# Shaping a minibinder against a dipteran glutathione transferase

The binder covers a largely helical surface of a glutathione transferase from Diptera. Three parts of the target meet there: an early stretch presenting methionine and leucine, an aromatic patch from the middle of the chain, and the hydrophobic end of the C-terminal helix.

Target sequence: MPDNPILYYTFALSPPSRAVLLTAKALNINLELRNIDLMKGEQLTSEFRKLNPIHTIPLLVDNDVIVYDSHAICGYLCDKYGSDNSLYPKDIVQRAHVNARLHFDTGFLFARLRIFFEPIFYWGSYDVPIEKLDYIGKCWPLLEAFLENNDYLCGDKVTIADYCCIATVTSCDGLAPIDSQKYPKLVEWIRRMESNEYYKAAKMAEGAIAFKEFLSNKILENKALAEGV

Starting binder, 78 residues: SRRKRIERALAKIRATLEQFEADPDDHGLVYRVPKLINIARKRFGDEIAEALRPIIARFRRALAEHYGDVVADRNLGP

The two are predicted to dock like this:
Amino acid sequence: MPDNPILYYTFALSPPSRAVLLTAKALNINLELRNIDLMKGEQLTSEFRKLNPIHTIPLLVDNDVIVYDSHAICGYLCDKYGSDNSLYPKDIVQRAHVNARLHFDTGFLFARLRIFFEPIFYWGSYDVPIEKLDYIGKCWPLLEAFLENNDYLCGDKVTIADYCCIATVTSCDGLAPIDSQKYPKLVEWIRRMESNEYYKAAKMAEGAIAFKEFLSNKILENKALAEGV
Amino acid sequence: SRRKRIERALAKIRATLEQFEADPDDHGLVYRVPKLINIARKRFGDEIAEALRPIIARFRRALAEHYGDVVADRNLGP
């Protein structure tokens, strides 16, 4: 019997990890979950760095196959374990559109969130950089445009593009507010994703809340540390 | 006084760096040293910059020796 794929992850601190968990729920895949405490630097062990030289999570190990970043992991799981192709189509054109939205998350949406939270998580920042939050918010009209004539980011059916982007969007929600009058399609899409059974089963809402709570607590911790210096 | 606060900050940073050098497998210290440095730099600006320079260089060498240049370059901060 082949072993279940191993996912090195963290639930609260890693929106990309939650995207993989959501995808796995939708594919009905059993993953062997290995929690990595980022704040304790568990990703820095020599054992982990041998698996992933850039020491990032999530990381998937499926027998001899090692896959990172989360979008590559999601695509791999769909292609290997999916019973149909709906989440990651084989058709060249449809797949190119899904890939474009995955790159949008990596290059625009999650990238801007990461630039905001990394100084707080790792470098002692306790300021709330309004300009970085505004920069995240400039993604809202772009997402609105993608959804203008579509229920989902790539059309009328959910794909891994939606799973990856919703993990990021719900982690930004409340930090960079979404004006429902300006962006009604984006708000409808969020509500549609929140009603999804796999979204609920993966506890995506709980993860987003935990991420924002951790961020707030880290700001207070950094302020207290600064007062002691 | 402001000078005494700077000296206390430097003492704390040096002590933490010594802890890291003594036990570089305490992986959380990889983040605590640069966190303290960044806080001190933000609080005291140019007044502490000269004293911080050799500490930063010492930390970079200790990181690179134990973890290699990839970790050292990624985790020194701005």

All structures and effects on binding are computed rather than measured. Each round edits the parent sequence, meaning the best binder so far, and is judged against it.

## Round 1

With Lys35→Phe and Ile39→Val in helix 2, predicted affinity falls sharply. Binder Lys35 originally lies against target Trp123, Gly124 and Leu225, while binder Ile39 covers target Leu225, Ala226 and Val229. The variant cannot be placed reliably, so neither edit can be singled out. Both are dropped.

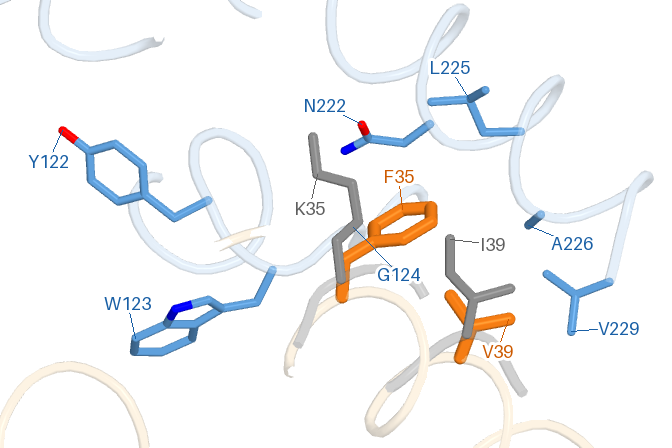
Lys35→Phe and Ile39→Val, old side chains in gray and new in orange, with target residues including Trp123 and Leu225 in blue. Throughout, dashed lines are the polar contacts of just the one model drawn; only those that persist from model to model count as bonds in the text.

## Round 2

His27→Gly and Tyr31→Trp, both in helix 2, are predicted to boost binding and are kept. Position 31 trades a hydrogen bond to target Gln43 for bonds to the backbone of target Leu38 and Met39. The larger ring reaches target Met39 while still touching Leu44 and Tyr122. That fit may outweigh the contacts binder His27 made with target Gly41, Leu44 and Thr45, though the edits are not separated here.

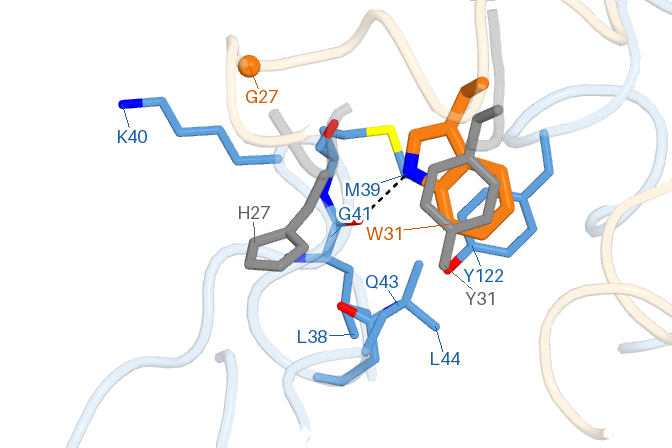
Tyr31→Trp and His27→Gly near target Leu38, Met39, Leu44 and Tyr122.

## Round 3

Arg32→Glu with Ile39→Met gives a poorer predicted binder, which is set aside. In helix 2 of the parent sequence, Arg32 only grazes target Leu225, whereas Ile39 rests on target Leu225, Ala226 and Val229. Either the charge reversal or the more flexible methionine could be responsible, but there is no dependable structure to consult.

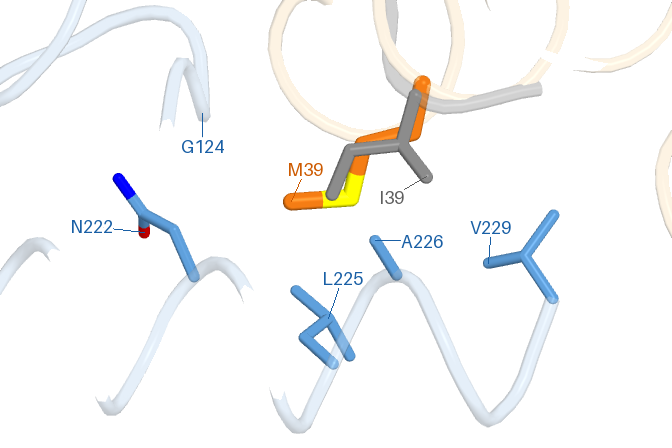
Ile39→Met beside target Leu225, Ala226 and Val229.

## Round 4

Trp31→Met is predicted to diminish binding. Methionine still touches target Tyr122 but loses the packing against target Met39 and Leu44 and the hydrogen bonds to the target backbone. It has neither a broad ring nor a side-chain donor, which probably explains the decline. Tryptophan stays.

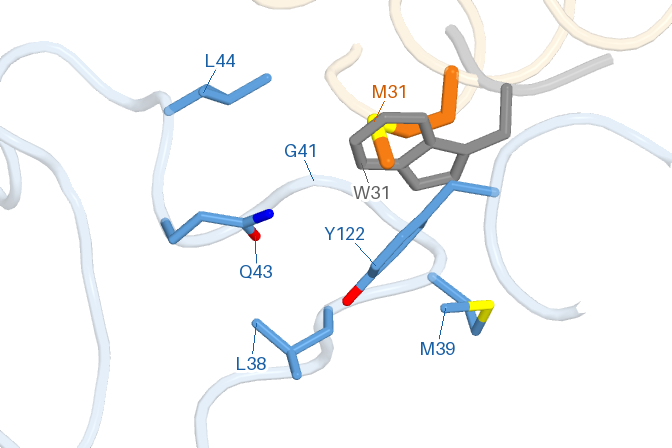
Trp31→Met among target Leu38, Met39, Leu44 and Tyr122.

## Round 5

After Ala40→Phe in helix 2 and Tyr67→Gln in helix 3, the modelled interaction gets weaker. Binder Ala40 had only brushed target Val229, while binder Tyr67 leaned on target Leu44 and bonded through its backbone to target Arg49. Crowding or loss of the tyrosine ring might matter, but the variant's placement is too uncertain to tell. Neither edit is kept.

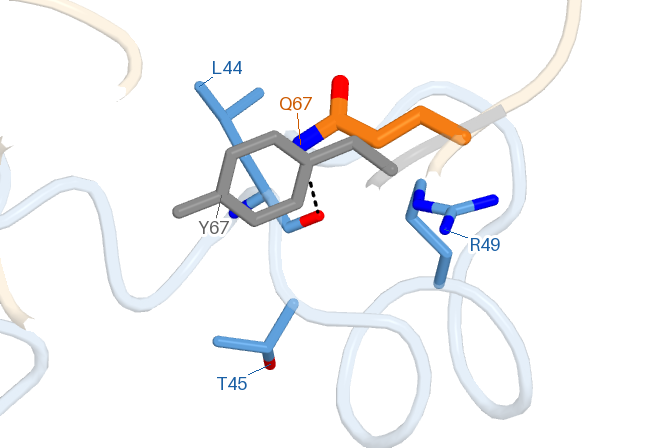
Tyr67→Gln near target Leu44, Thr45 and Arg49.

## Round 6

Phe44→Leu in helix 2 and Arg74→Tyr in helix 4 are predicted to be advantageous and join the parent sequence. Binder position 44 touches target Val229 either way. Position 74 gives up a hydrogen bond to the backbone of target Ile54, keeps target His55 and now reaches target Trp123. A ring between two aromatic neighbours is a plausible gain, although the leucine may also contribute.

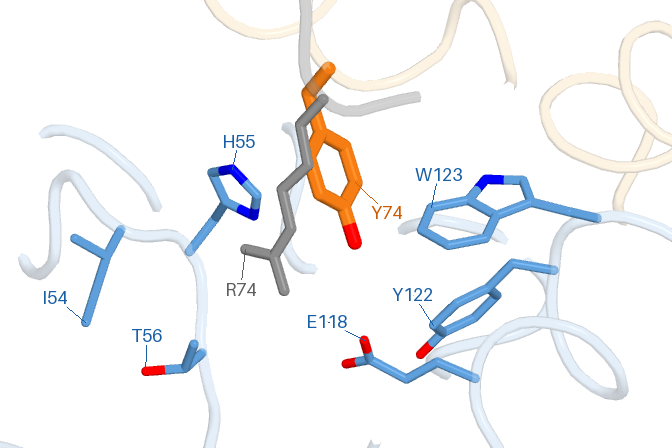
Arg74→Tyr with target Ile54, His55, Glu118 and Trp123.

## Round 7

Tyr67→Lys is predicted to be damaging and is discarded. The binder's backbone bond to target Arg49 survives, as does contact with target Leu44, but target Thr45 is no longer covered. A slender, positive side chain probably suits this patch beside an arginine less well than a ring does.

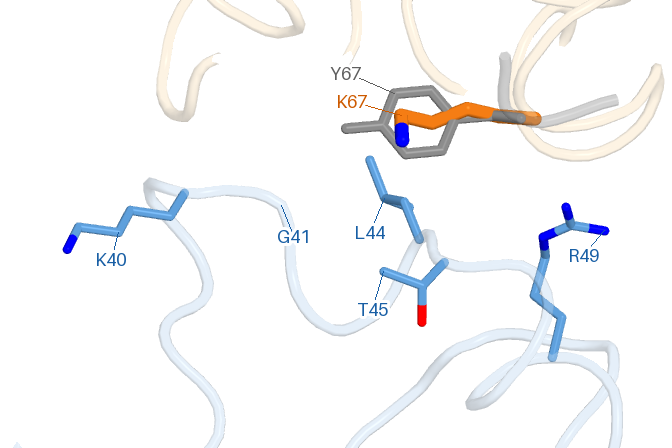
Tyr67→Lys beside target Leu44, Thr45 and Arg49.

## Round 8

With Arg43→Val in helix 2, predicted affinity rises, and valine is carried forward. It keeps arginine's packing against target Ala226 and Val229 but cannot make its hydrogen bond to the Ala226 backbone. These small nonpolar residues seem to favor a compact hydrophobic partner, even at the cost of that bond.

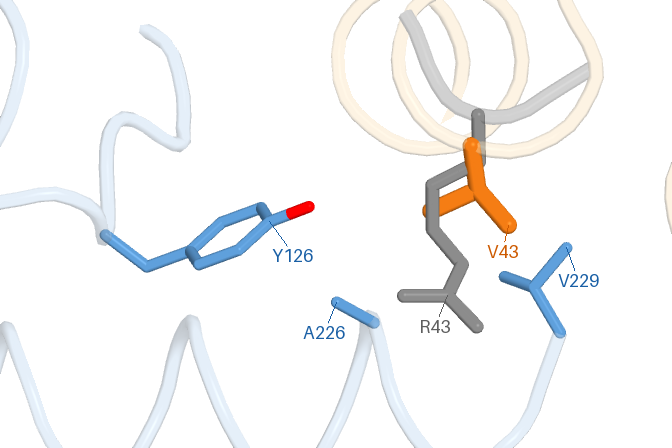
Arg43→Val near target Tyr126, Ala226 and Val229.

## Round 9

Leu36→Trp in helix 2 and Pro78→Ala at the binder's tail yield a poorer predicted binder. Tryptophan reaches target Leu225, where leucine had no lasting contact, but alanine loses proline's hold on target Trp123. The tail contact may be worth more, or the added bulk may carry a cost. The parent sequence stands.

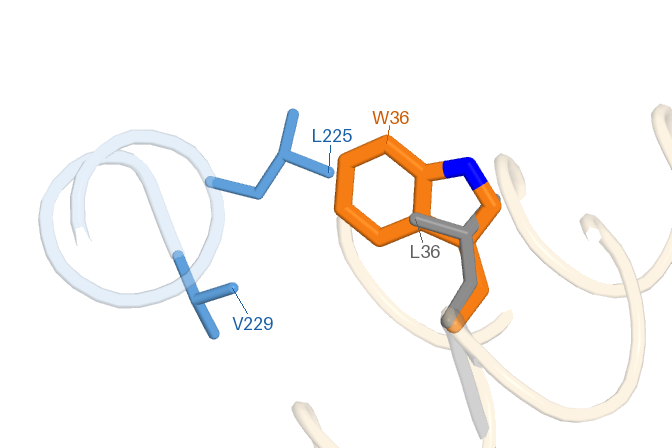
Leu36→Trp beside target Leu225 and Val229.

## Round 10

Leu36→His and Val43→Tyr are predicted to diminish binding greatly, and both are dropped. Binder Leu36 has no persistent target partner, while binder Val43 sits against target Ala226 and Val229. Tyrosine may be too bulky there, or histidine may unsettle helix 2, but no trustworthy complex emerges to support either idea.

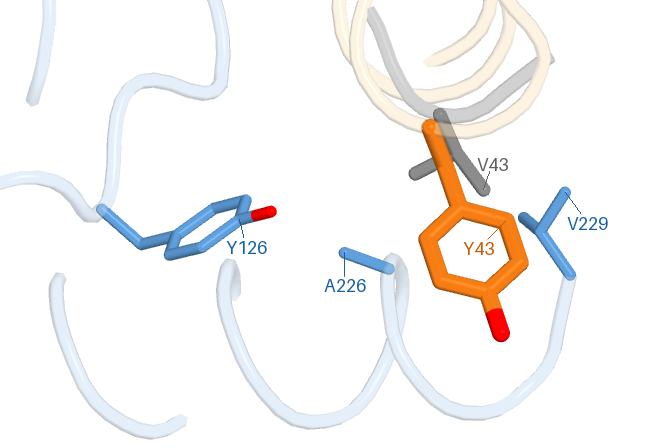
Val43→Tyr with target Tyr126, Ala226 and Val229.

## Round 11

With the reversion Leu44→Phe and the loop edit Gly77→Leu, predicted affinity falls. Phenylalanine still meets target Val229, while leucine lacks glycine's faint touch on target Trp123. Binder Val43 slips off target Ala226, but other contacts form, so the interface offers no clear explanation. Neither edit is retained.

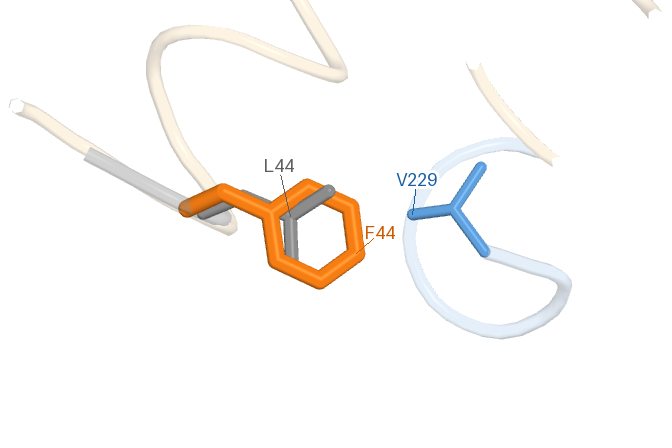
Binder Leu44→Phe next to target Val229.

## Round 12

Gly28→Glu in helix 2 and Asn75→Ala in helix 4 make a better predicted binder, which becomes the parent sequence. Position 28 skims target Met39 and Lys40 both before and after. Position 75 goes from a marginal contact with target Trp123 to a hydrogen bond through its own backbone. Both new residues favor helices more than those they replace, so the gain may come from a steadier binder.

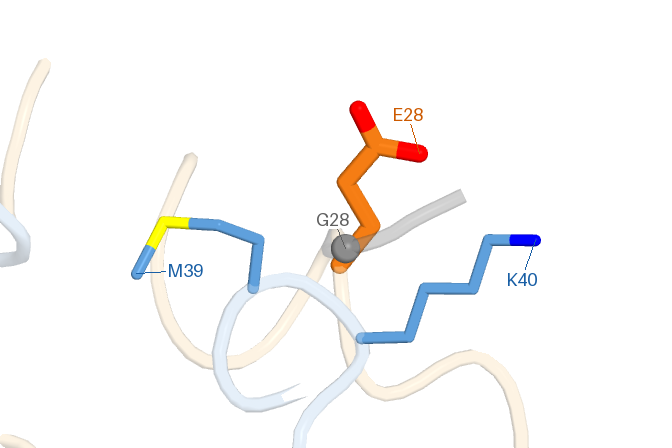
Gly28→Glu near target Met39 and Lys40.

## Round 13

On Pro34→Ala, the modelled interaction gets stronger, and the edit is kept. Proline rested on target Trp123, whereas alanine hardly reaches target Tyr122. Next door, however, binder Lys35 leaves target Leu225 to lie against target Tyr122 and bond to the backbone of target Phe121. Removing a proline may let helix 2 relax and position that lysine better.

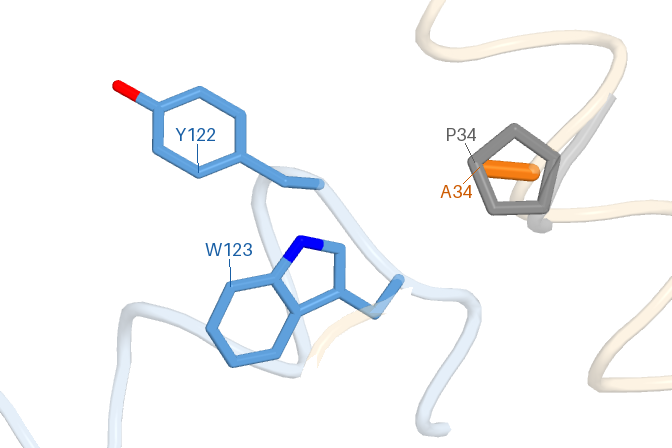
Pro34→Ala beside target Tyr122 and Trp123.

## Round 14

Trp31→Tyr is predicted to be damaging, so tryptophan remains. Tyrosine still covers target Met39, Leu44 and Tyr122, but bonds to target Gln43 instead of the Leu38 backbone. Farther off, binder Tyr74 loses its hydrogen bond and packing with target Glu118. Taken with the methionine result, this suggests that tryptophan's shape and the position of its donor both matter.

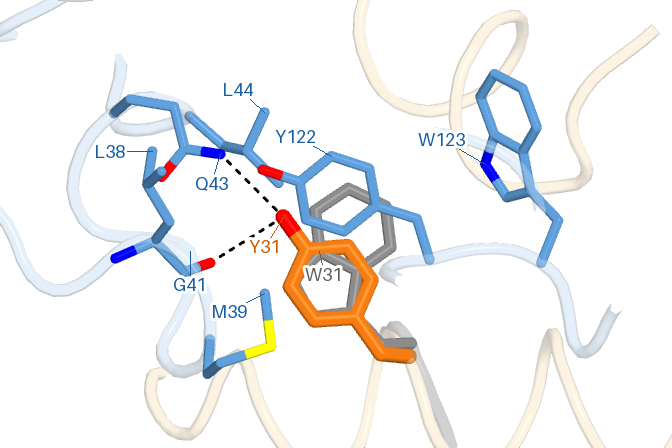
Trp31→Tyr among target Leu38, Met39, Gln43, Leu44 and Tyr122.

## Round 15

Ala34→Leu with Tyr67→Ser produces a far poorer predicted binder and is not adopted. Leucine gains contact with target Trp123. Serine keeps the backbone bond to target Arg49 but uncovers target Leu44 and Thr45, and binder Val71 also leaves target Leu44 and Arg49. The loss fits earlier results at position 67, though leucine may share the blame.

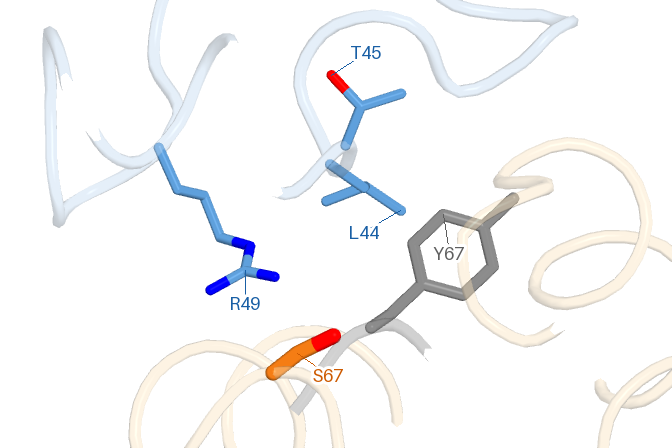
Tyr67→Ser near target Leu44, Thr45 and Arg49.

## What this target wants from a binder

The best design comes from round 13: SRRKRIERALAKIRATLEQFEADPDDGELVWRVAKLINIARKVLGDEIAEALRPIIARFRRALAEHYGDVVADYALGP

It carries His27→Gly, Gly28→Glu, Tyr31→Trp, Pro34→Ala, Arg43→Val, Phe44→Leu, Arg74→Tyr and Asn75→Ala. It is a far better predicted binder than the start, and its interface is modelled with confidence.

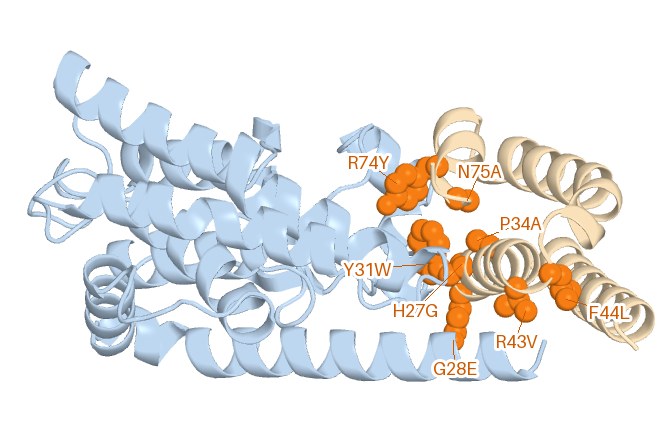
The final complex, with the target in pale blue, the binder in pale orange and side chains that differ from the start as orange spheres.

The predictions favor aromatic anchors on the binder. Trp31 spans target Met39, Leu44 and Tyr122 while bonding to the target backbone, and Tyr67 covers target Leu44 and Thr45. Binder Tyr74, introduced only as part of a pair, bridges target His55, Glu118 and Trp123.

Against the target's C-terminal end, the favored design uses aliphatic side chains at binder Ile39, Val43 and Leu44, with the clearest evidence for valine. Nearby, binder Lys35 and Lys42 form salt bridges with target Glu221 and Asp127 respectively, though neither lysine is tested alone. Within helix 2, alanine is preferred to proline at position 34.

The predictions argue against smaller side chains at binder positions 31 and 67. Less certainly, because those edits come in pairs, they also discourage replacing Ile39 or adding rings along helix 2 at positions 35, 36, 40, 43 and 44.